# A minibinder for a helical face of an adaptin-like domain

The site poses a problem of mixed chemistry: nonpolar side chains from several helices form an exposed surface, with polar and charged groups among and around them. A binder has to cover that surface while compensating any polar group it takes away from water. The target is the clathrin/coatomer adaptor adaptin-like N-terminal domain-containing protein of Aegilops tauschii subsp. strangulata.

Target sequence, possibly one domain of the protein: MLDRLCDNDPGVMGATLCPLYDLILEDPNAYKDLVVSFVNILKQVAERRLPTSYDYHQMPAPFIQIKLLKILAVLGSGDKSASGHMYTVLGDIFRKGDTASNIGNAILYECICCVSCIFPNSKMLDAAAETTSKFLKSDSHNLKYMGIDALGRLIKINPDIAEQHQLAVIDCLE

Starting minibinder, 70 residues: GEEEEEEAEEGFGGDDDEELRRLAARLVYLLERILDLLDEGADPDEVERVRRALRRVARRIRRIKRRRRQ

Predicted structure:
Amino acid sequence: MLDRLCDNDPGVMGATLCPLYDLILEDPNAYKDLVVSFVNILKQVAERRLPTSYDYHQMPAPFIQIKLLKILAVLGSGDKSASGHMYTVLGDIFRKGDTASNIGNAILYECICCVSCIFPNSKMLDAAAETTSKFLKSDSHNLKYMGIDALGRLIKINPDIAEQHQLAVIDCLE
Amino acid sequence: GEEEEEEAEEGFGGDDDEELRRLAARLVYLLERILDLLDEGADPDEVERVRRALRRVARRIRRIKRRRRQ
């Protein structure tokens, strides 16, 4: 066992994305040429093309998706061209997202954060608002609070989005 | 045999910045490569070579960043 007992490919990807994210956060413009590659990596990870391992001690694929979404948010912020490469994969994540699990909802929440950071796209904002509506309507207090935070992010982009999508913060006070 | 062409001489930003950009591009290339190899069902030895290269690149990035941070 060359890489230890718990080694698997998702763990290696997680360990490499952290230093990469830190570099990009310090100087996003220096890494704009990597956007298409990150989009392709995210697409493969989100489509569950990574082999699963029976060893769960490494970073799971969902955390890799979250890291990639954070990277894309930084690279796309204020950059229409970079953002343009991202909308298709983000839309796929919203459409295919697993709303039945905490991990799936965490990925969807991060996807909303990404959409709210990059250059605005009406289709992506609509998808984000629809997902936010589901969080706000949940019986889970945690999902409701994620929905409230998501709504606040979307309102900063489009102040009318709550009215347009009939989003309400009705149960937080109860 | 450790060579002295180390990536860190009293970094003035320029050399380190270029090295970090080069390392980042290589890291992303290796990430794409390992995903392709896994999708093809490639030989475990080839996957392991790419995995080791990934770890070396990530370690170099962290070493340079640690030096710059002080």

Nothing here is measured in a lab; all structures and outcomes are computed predictions. Each design is built from and compared with the current lead, initially the starting sequence.

## Where binder helices 2 and 3 meet the target

In complex with the target, the I34R+A58S variant has lower predicted affinity. Binder Ile34 has no steady contact, while Arg34 hydrogen-bonds to target Tyr54. On helix 3, Ala58 rests against target Thr16, but the more polar Ser58 only grazes Ala15 and Thr16, and binder Arg62 leaves target Pro19. The lost packing may outweigh the new bond.

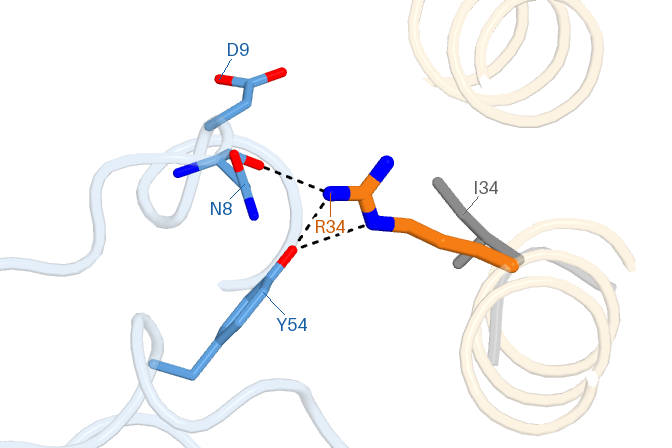
I34R near target Asn8, Asp9 and Tyr54, with the old side chain gray, the new one orange and target residues blue. Only one of the repeated predictions is pictured each time, with dashes for its possible hydrogen bonds; only those that persist from model to model count as bonds in the text.

R21Q+L38Q yields a binder expected to grip less firmly than the current lead. Binder Arg21 and Leu38 originally sit toward opposite ends of helix 2, the first on target Ala30 and Tyr31, the second on Pro51. The variant docks differently, with Gln21 against target Lys156 and Gln38 hydrogen-bonded to the backbone of target Leu173. One or both original residues probably help position the helix.

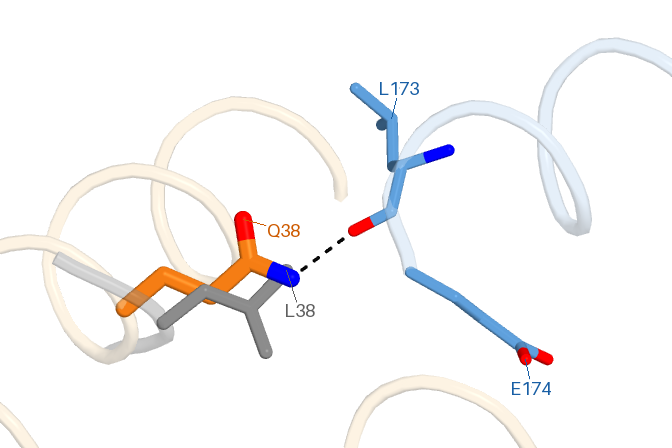
L38Q beside target Leu173 and Glu174, with the old binder overlaid on the new pose.

With L20I+E32L, the binder's modelled grip is worse. Either isomer at binder position 20 touches target Leu23. Binder Leu32 stays against target Ser37 and Ile41 but cannot make the hydrogen bond that Glu32 forms with Ser37, which suggests that a polar tip is useful here.

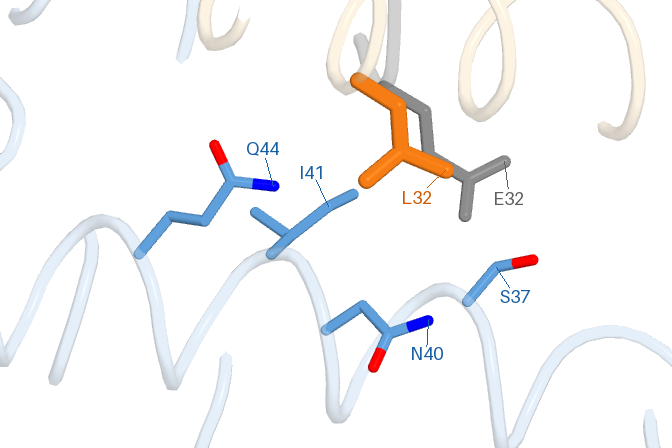
E32L among target Ser37, Asn40, Ile41 and Gln44.

A25L+R51Y is predicted to reduce affinity. Binder Leu25 settles against target Leu34, which alanine only brushes. Binder Tyr51 keeps target Val12 and reaches His57 and the Pro10 backbone, but gives up arginine's salt bridge to Asp9. The pose shifts: binder Arg21 gains a salt bridge to target Asp33, while helix 3 loses contacts at target Thr16 and Pro19. The gains apparently do not repay the losses.

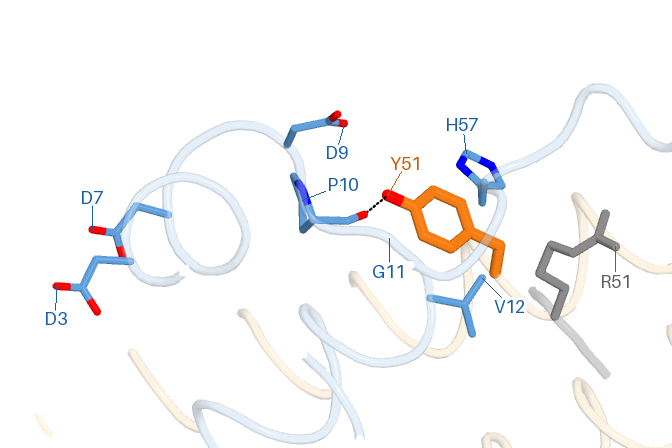
R51Y with nearby target residues, including Asp9, Pro10, Val12 and His57.

L27I+L35K gives a binder predicted to hold far less firmly, and no reliable pose emerges. In the current lead, Leu27 lies on target Thr16 and Leu20, and Leu35 nestles among target Met13, Ile41, Gln44 and Leu50. Burying a lysine charge in that largely nonpolar pocket is a plausible cost, though the branched Ile27 may contribute.

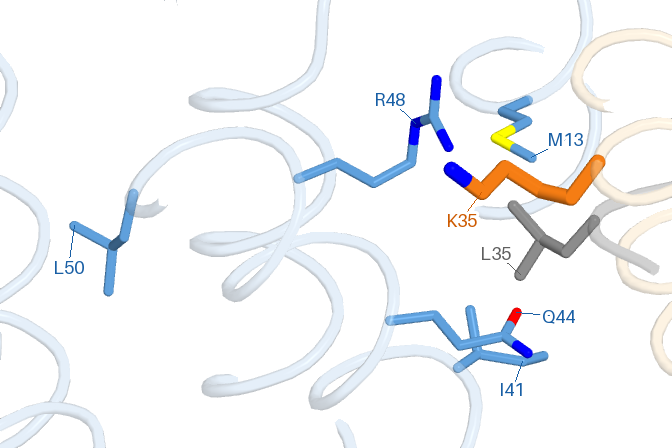
L35K with target Met13, Ile41, Gln44, Arg48 and Leu50.

With R51K+A58E, the computed grip is worse. Binder Lys51 keeps the positive charge and the contact with target Val12, yet loses the Asp9 salt bridge, perhaps for lack of arginine's reach. Binder Glu58 meets target Pro19 instead of Thr16, putting a charge against a nonpolar ring that binder Arg62 no longer touches.

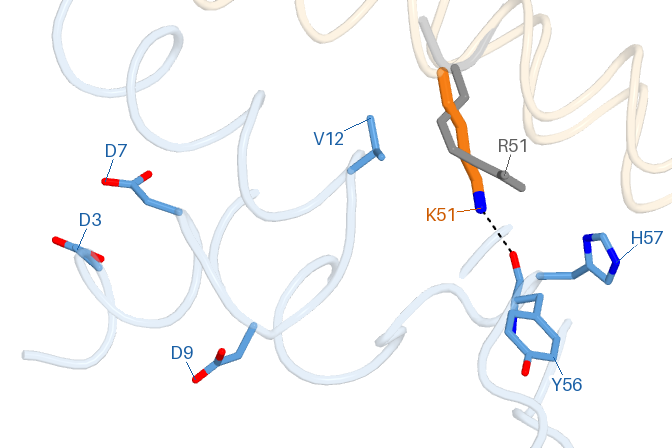
R51K with target Asp3, Asp7, Asp9, Val12, Tyr56 and His57.

## Binder helix 2 along target Ala30 to Val45

The E32P+L35M variant lowers predicted affinity. Binder Pro32 retains target Ile41 but not the Ser37 hydrogen bond, and proline tends to disrupt a helix. Binder Met35 touches target Gln44 and Val45, giving up leucine's contacts with Met13, Ile41 and Leu50. A new salt bridge from binder Asp36 to target Arg48 appears insufficient to compensate.

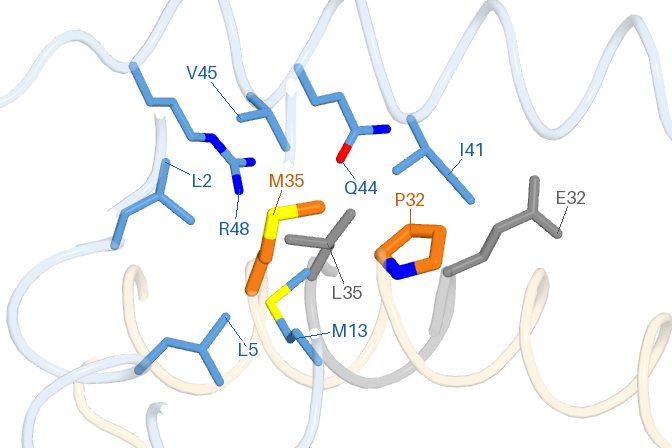
E32P+L35M with target residues including Met13, Ile41, Gln44, Val45 and Arg48.

E32Y+L38V yields a far weaker predicted grip than the current lead's, with a placement too uncertain to read contacts from. Tyrosine may be too bulky where binder Glu32 meets target Ser37 and Ile41, and valine may be too short to replace binder Leu38 on target Pro51.

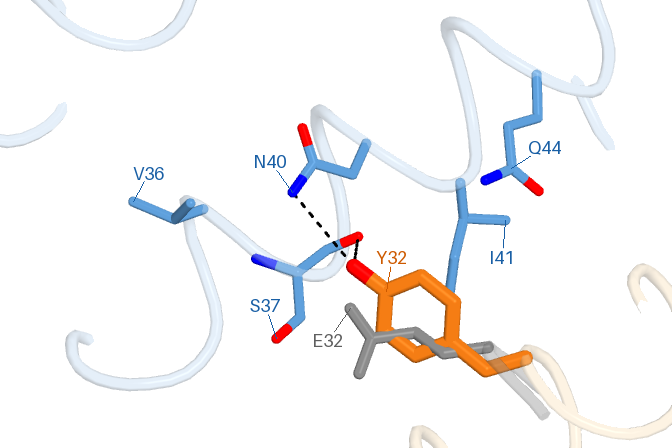
E32Y with target Val36, Ser37, Asn40, Ile41 and Gln44.

With V28M+E48R, the binder is expected to grip worse. Binder position 48 has no steady contact in either form. Met28 keeps valine's partners, target Leu34 and Phe38, and adds Ser37, but the binder shifts and loses contacts at target Gln44, Thr16 and Pro19. The longer side chain may lever it out of position.

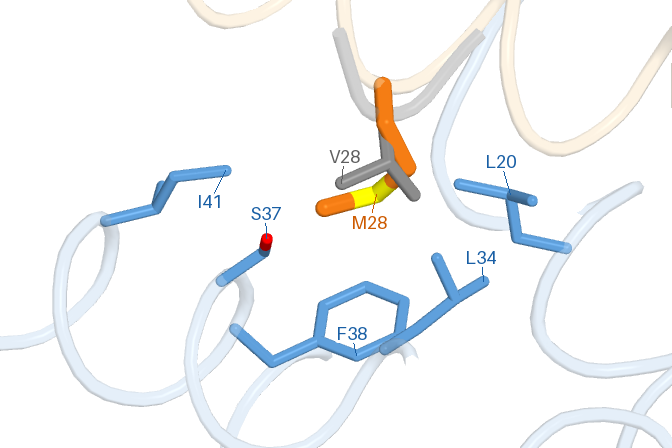
V28M among target Leu20, Leu34, Ser37, Phe38 and Ile41.

R21M+E32S sharply reduces predicted affinity, leaving no dependable model of the complex. The mutations replace binder Arg21, which lies along target Ala30 and Tyr31, and shorten the side chain that reaches target Ser37 and Ile41. Either could unseat helix 2, but there are no new contacts to settle the question.

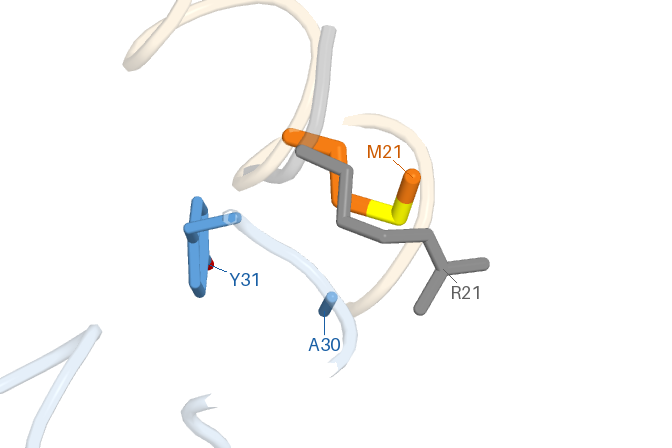
R21M with target Ala30 and Tyr31.

## The target's Pro51 loop and the helical face beside it

L38Y+L54Q yields a binder predicted to grip far more firmly, and it becomes the current lead with both mutations. Where binder Leu38 touches only target Pro51, Tyr38 spreads over Leu50, Pro51 and Tyr54. Binder Gln54 merely skims target Thr16, whereas leucine covers Val12 and Thr16. Elsewhere, binder Val28 gains target Leu20 and binder Leu31 gains Thr16, while helix 3 loosens at Thr16 and Pro19. Aromatic rings suit proline and tyrosine surfaces, so Tyr38 offers a plausible explanation, but neither mutation is tested alone.

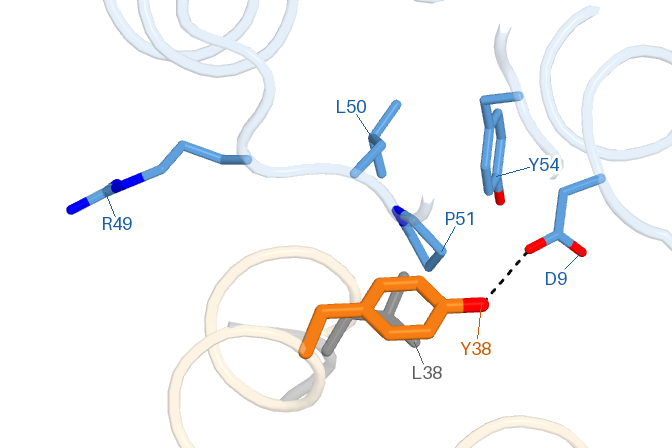
L38Y with target Asp9, Arg49, Leu50, Pro51 and Tyr54.

With L27F+L35F, the modelled grip is worse than the new lead's. Binder Phe27 adds target Leu17 to Thr16 and Leu20. Binder Phe35 keeps target Ile41 and finds Val45, but loses Gln44, Arg49 and Leu50. The pose shifts, suggesting that the added bulk fits poorly even though it is nonpolar.

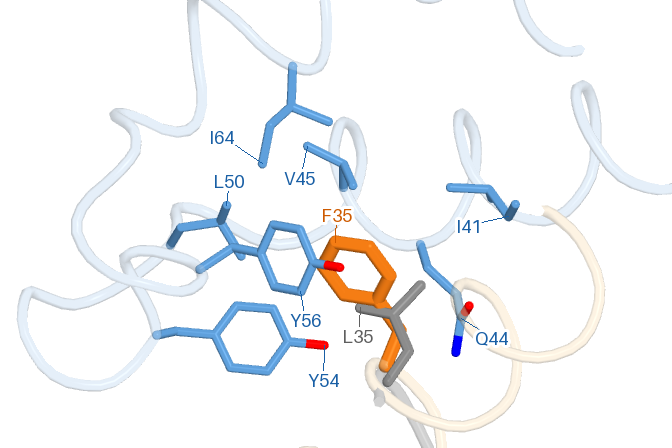
L35F with target residues including Ile41, Gln44, Val45 and Leu50.

The A24V+K65R variant brings a large drop in predicted affinity. Binder Val24 adds target Leu20 to alanine's contact with Tyr31. Binder Arg65 keeps target Leu23 and the Glu26 salt bridge, and adds Asp22. However, the binder moves, its Val28 leaving target Leu20 and its Ile61 leaving Leu23. Crowding at position 24 is possible, but the contacts hardly explain so large a loss.

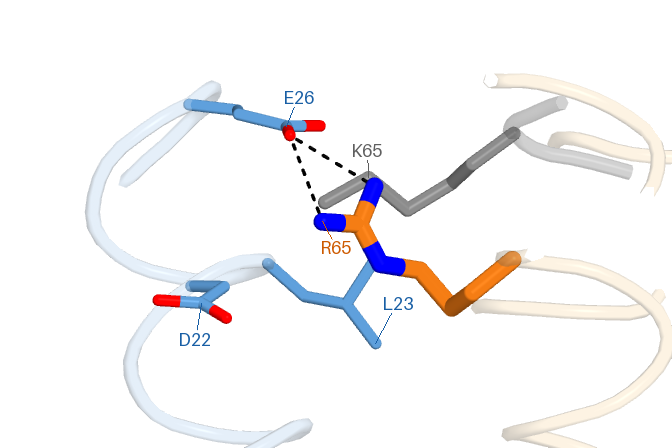
K65R beside target Asp22, Leu23 and Glu26.

L31F+E32Q gives a binder expected to hold more firmly, and both mutations carry forward into the current lead. Binder Leu31 touches target Thr16 and Ile41, whereas Phe31 reaches a wholly nonpolar cluster of Met13, Leu17, Ile41 and Ile64. Binder Gln32 exchanges target Ser37 and Ile41 for a hydrogen bond to Gln44, and binder Ile34 now meets target Met13. Fuller burial and the amide pairing may both contribute.

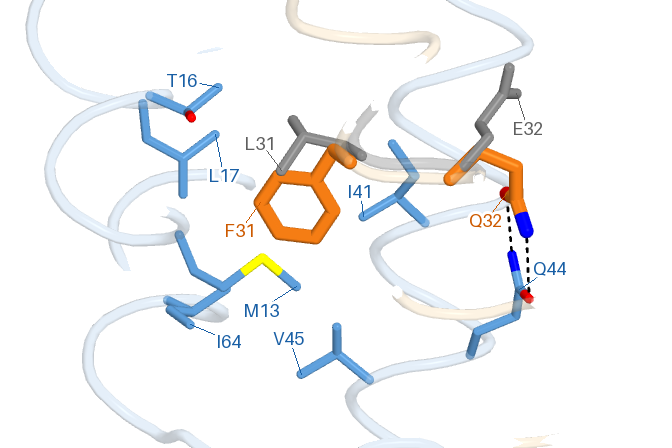
L31F+E32Q with target residues including Met13, Leu17, Ile41, Gln44 and Ile64.

## Binder helix 3 along target Val12 to Pro19

With R51E+R59E, the predicted grip is about the same, and the current lead stays. Binder Arg51, which by now hydrogen-bonds to target Tyr54 instead of pairing with Asp9, becomes a glutamate resting on target Val12. Binder position 59 has no steady partner either way. Neither positive charge seems essential in this background.

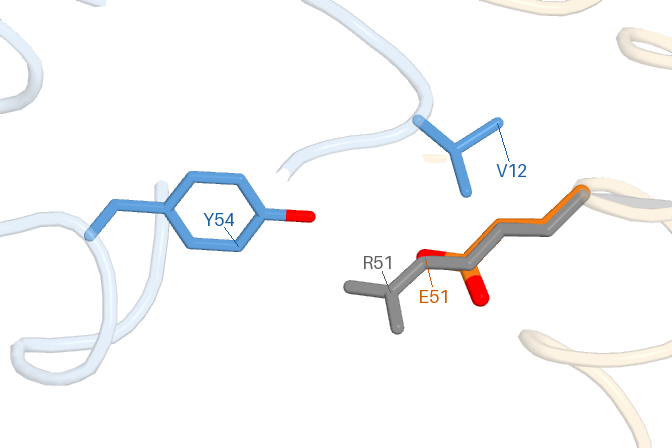
R51E beside target Val12 and Tyr54.

R51E+R55M is computed to be affinity-neutral and is not kept. Binder Glu51 again trades the hydrogen bond to target Tyr54 for contact with Val12. Binder Met55 leans on Val12 just as Arg55 does, suggesting that this contact relies on the nonpolar stretch of the side chain.

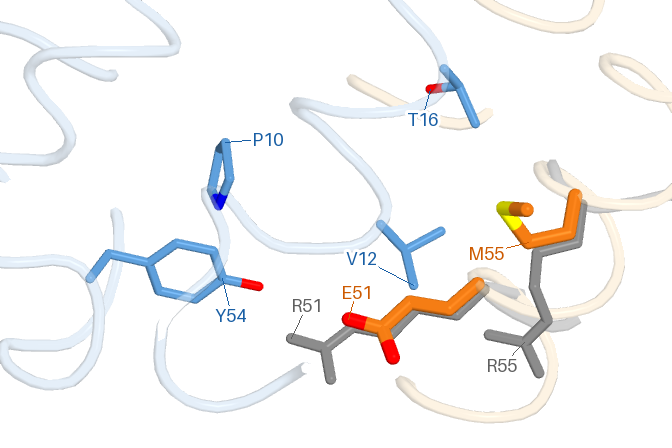
R51E+R55M with target Pro10, Val12, Thr16 and Tyr54.

F12Y+A58F yields a binder predicted to grip about as firmly as the current lead, which is retained. Binder position 12, in a loop, has no steady contact with either ring. Binder Phe58 lies against target Pro19, which alanine scarcely reaches, but the added contact brings no evident benefit.

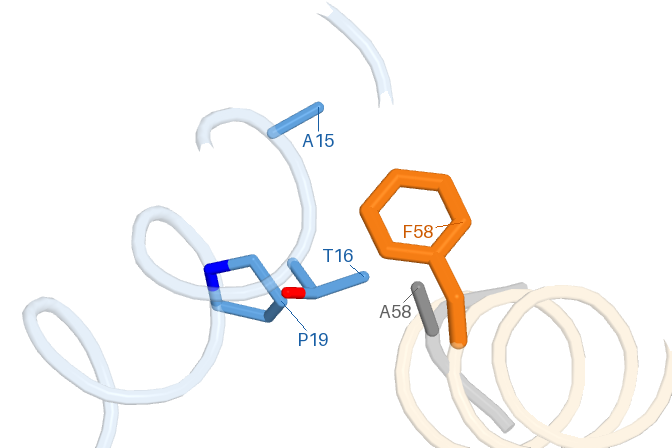
A58F beside target Ala15, Thr16 and Pro19.

## The whole interface

The best design overall carries L31F+E32Q+L38Y+L54Q. It is predicted to bind far better than the start, with a confidently modelled interface.

Final sequence: GEEEEEEAEEGFGGDDDEELRRLAARLVYLFQRILDLYDEGADPDEVERVRRAQRRVARRIRRIKRRRRQ

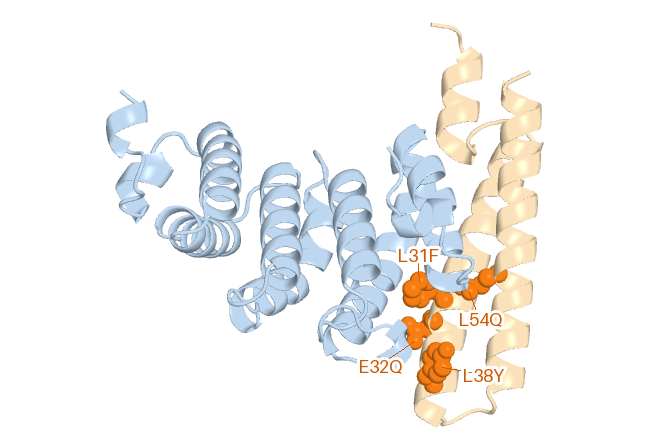
The final complex, with the target pale blue, the binder pale orange and the side chains changed by L31F+E32Q+L38Y+L54Q as orange spheres.

The predictions favor an interface carried mainly by binder helix 2, although paired mutations leave each position's share an inference. They favor an aromatic ring at 31 for target Met13, Leu17, Ile41 and Ile64, and another at 38 for target Leu50, Pro51 and Tyr54. Between them, binder position 35 suits leucine, and 32 suits a long, flexible polar side chain such as glutamine, which reaches target Gln44. Binder Asp39 adds a salt bridge to target Arg49.

Toward the other end, the favored binder keeps Arg21, a small Ala24 and the aliphatic Leu20, Leu27 and Val28. On helix 3, Ile61 and Lys65 cover target Leu23, and the lysine pairs with Glu26. Binder positions 51, 55 and 58 tolerate the substitutions tried in the final background, although designs altering 51 or 58 fare worse in the starting one.

The predictions argue against charge or extra bulk at binder position 35, proline or a short, nonpolar or aromatic residue at 32, valine or glutamine at 38, and larger side chains at 24, 27 and 28. Added local contacts tend not to pay when they come with a shift of the whole binder.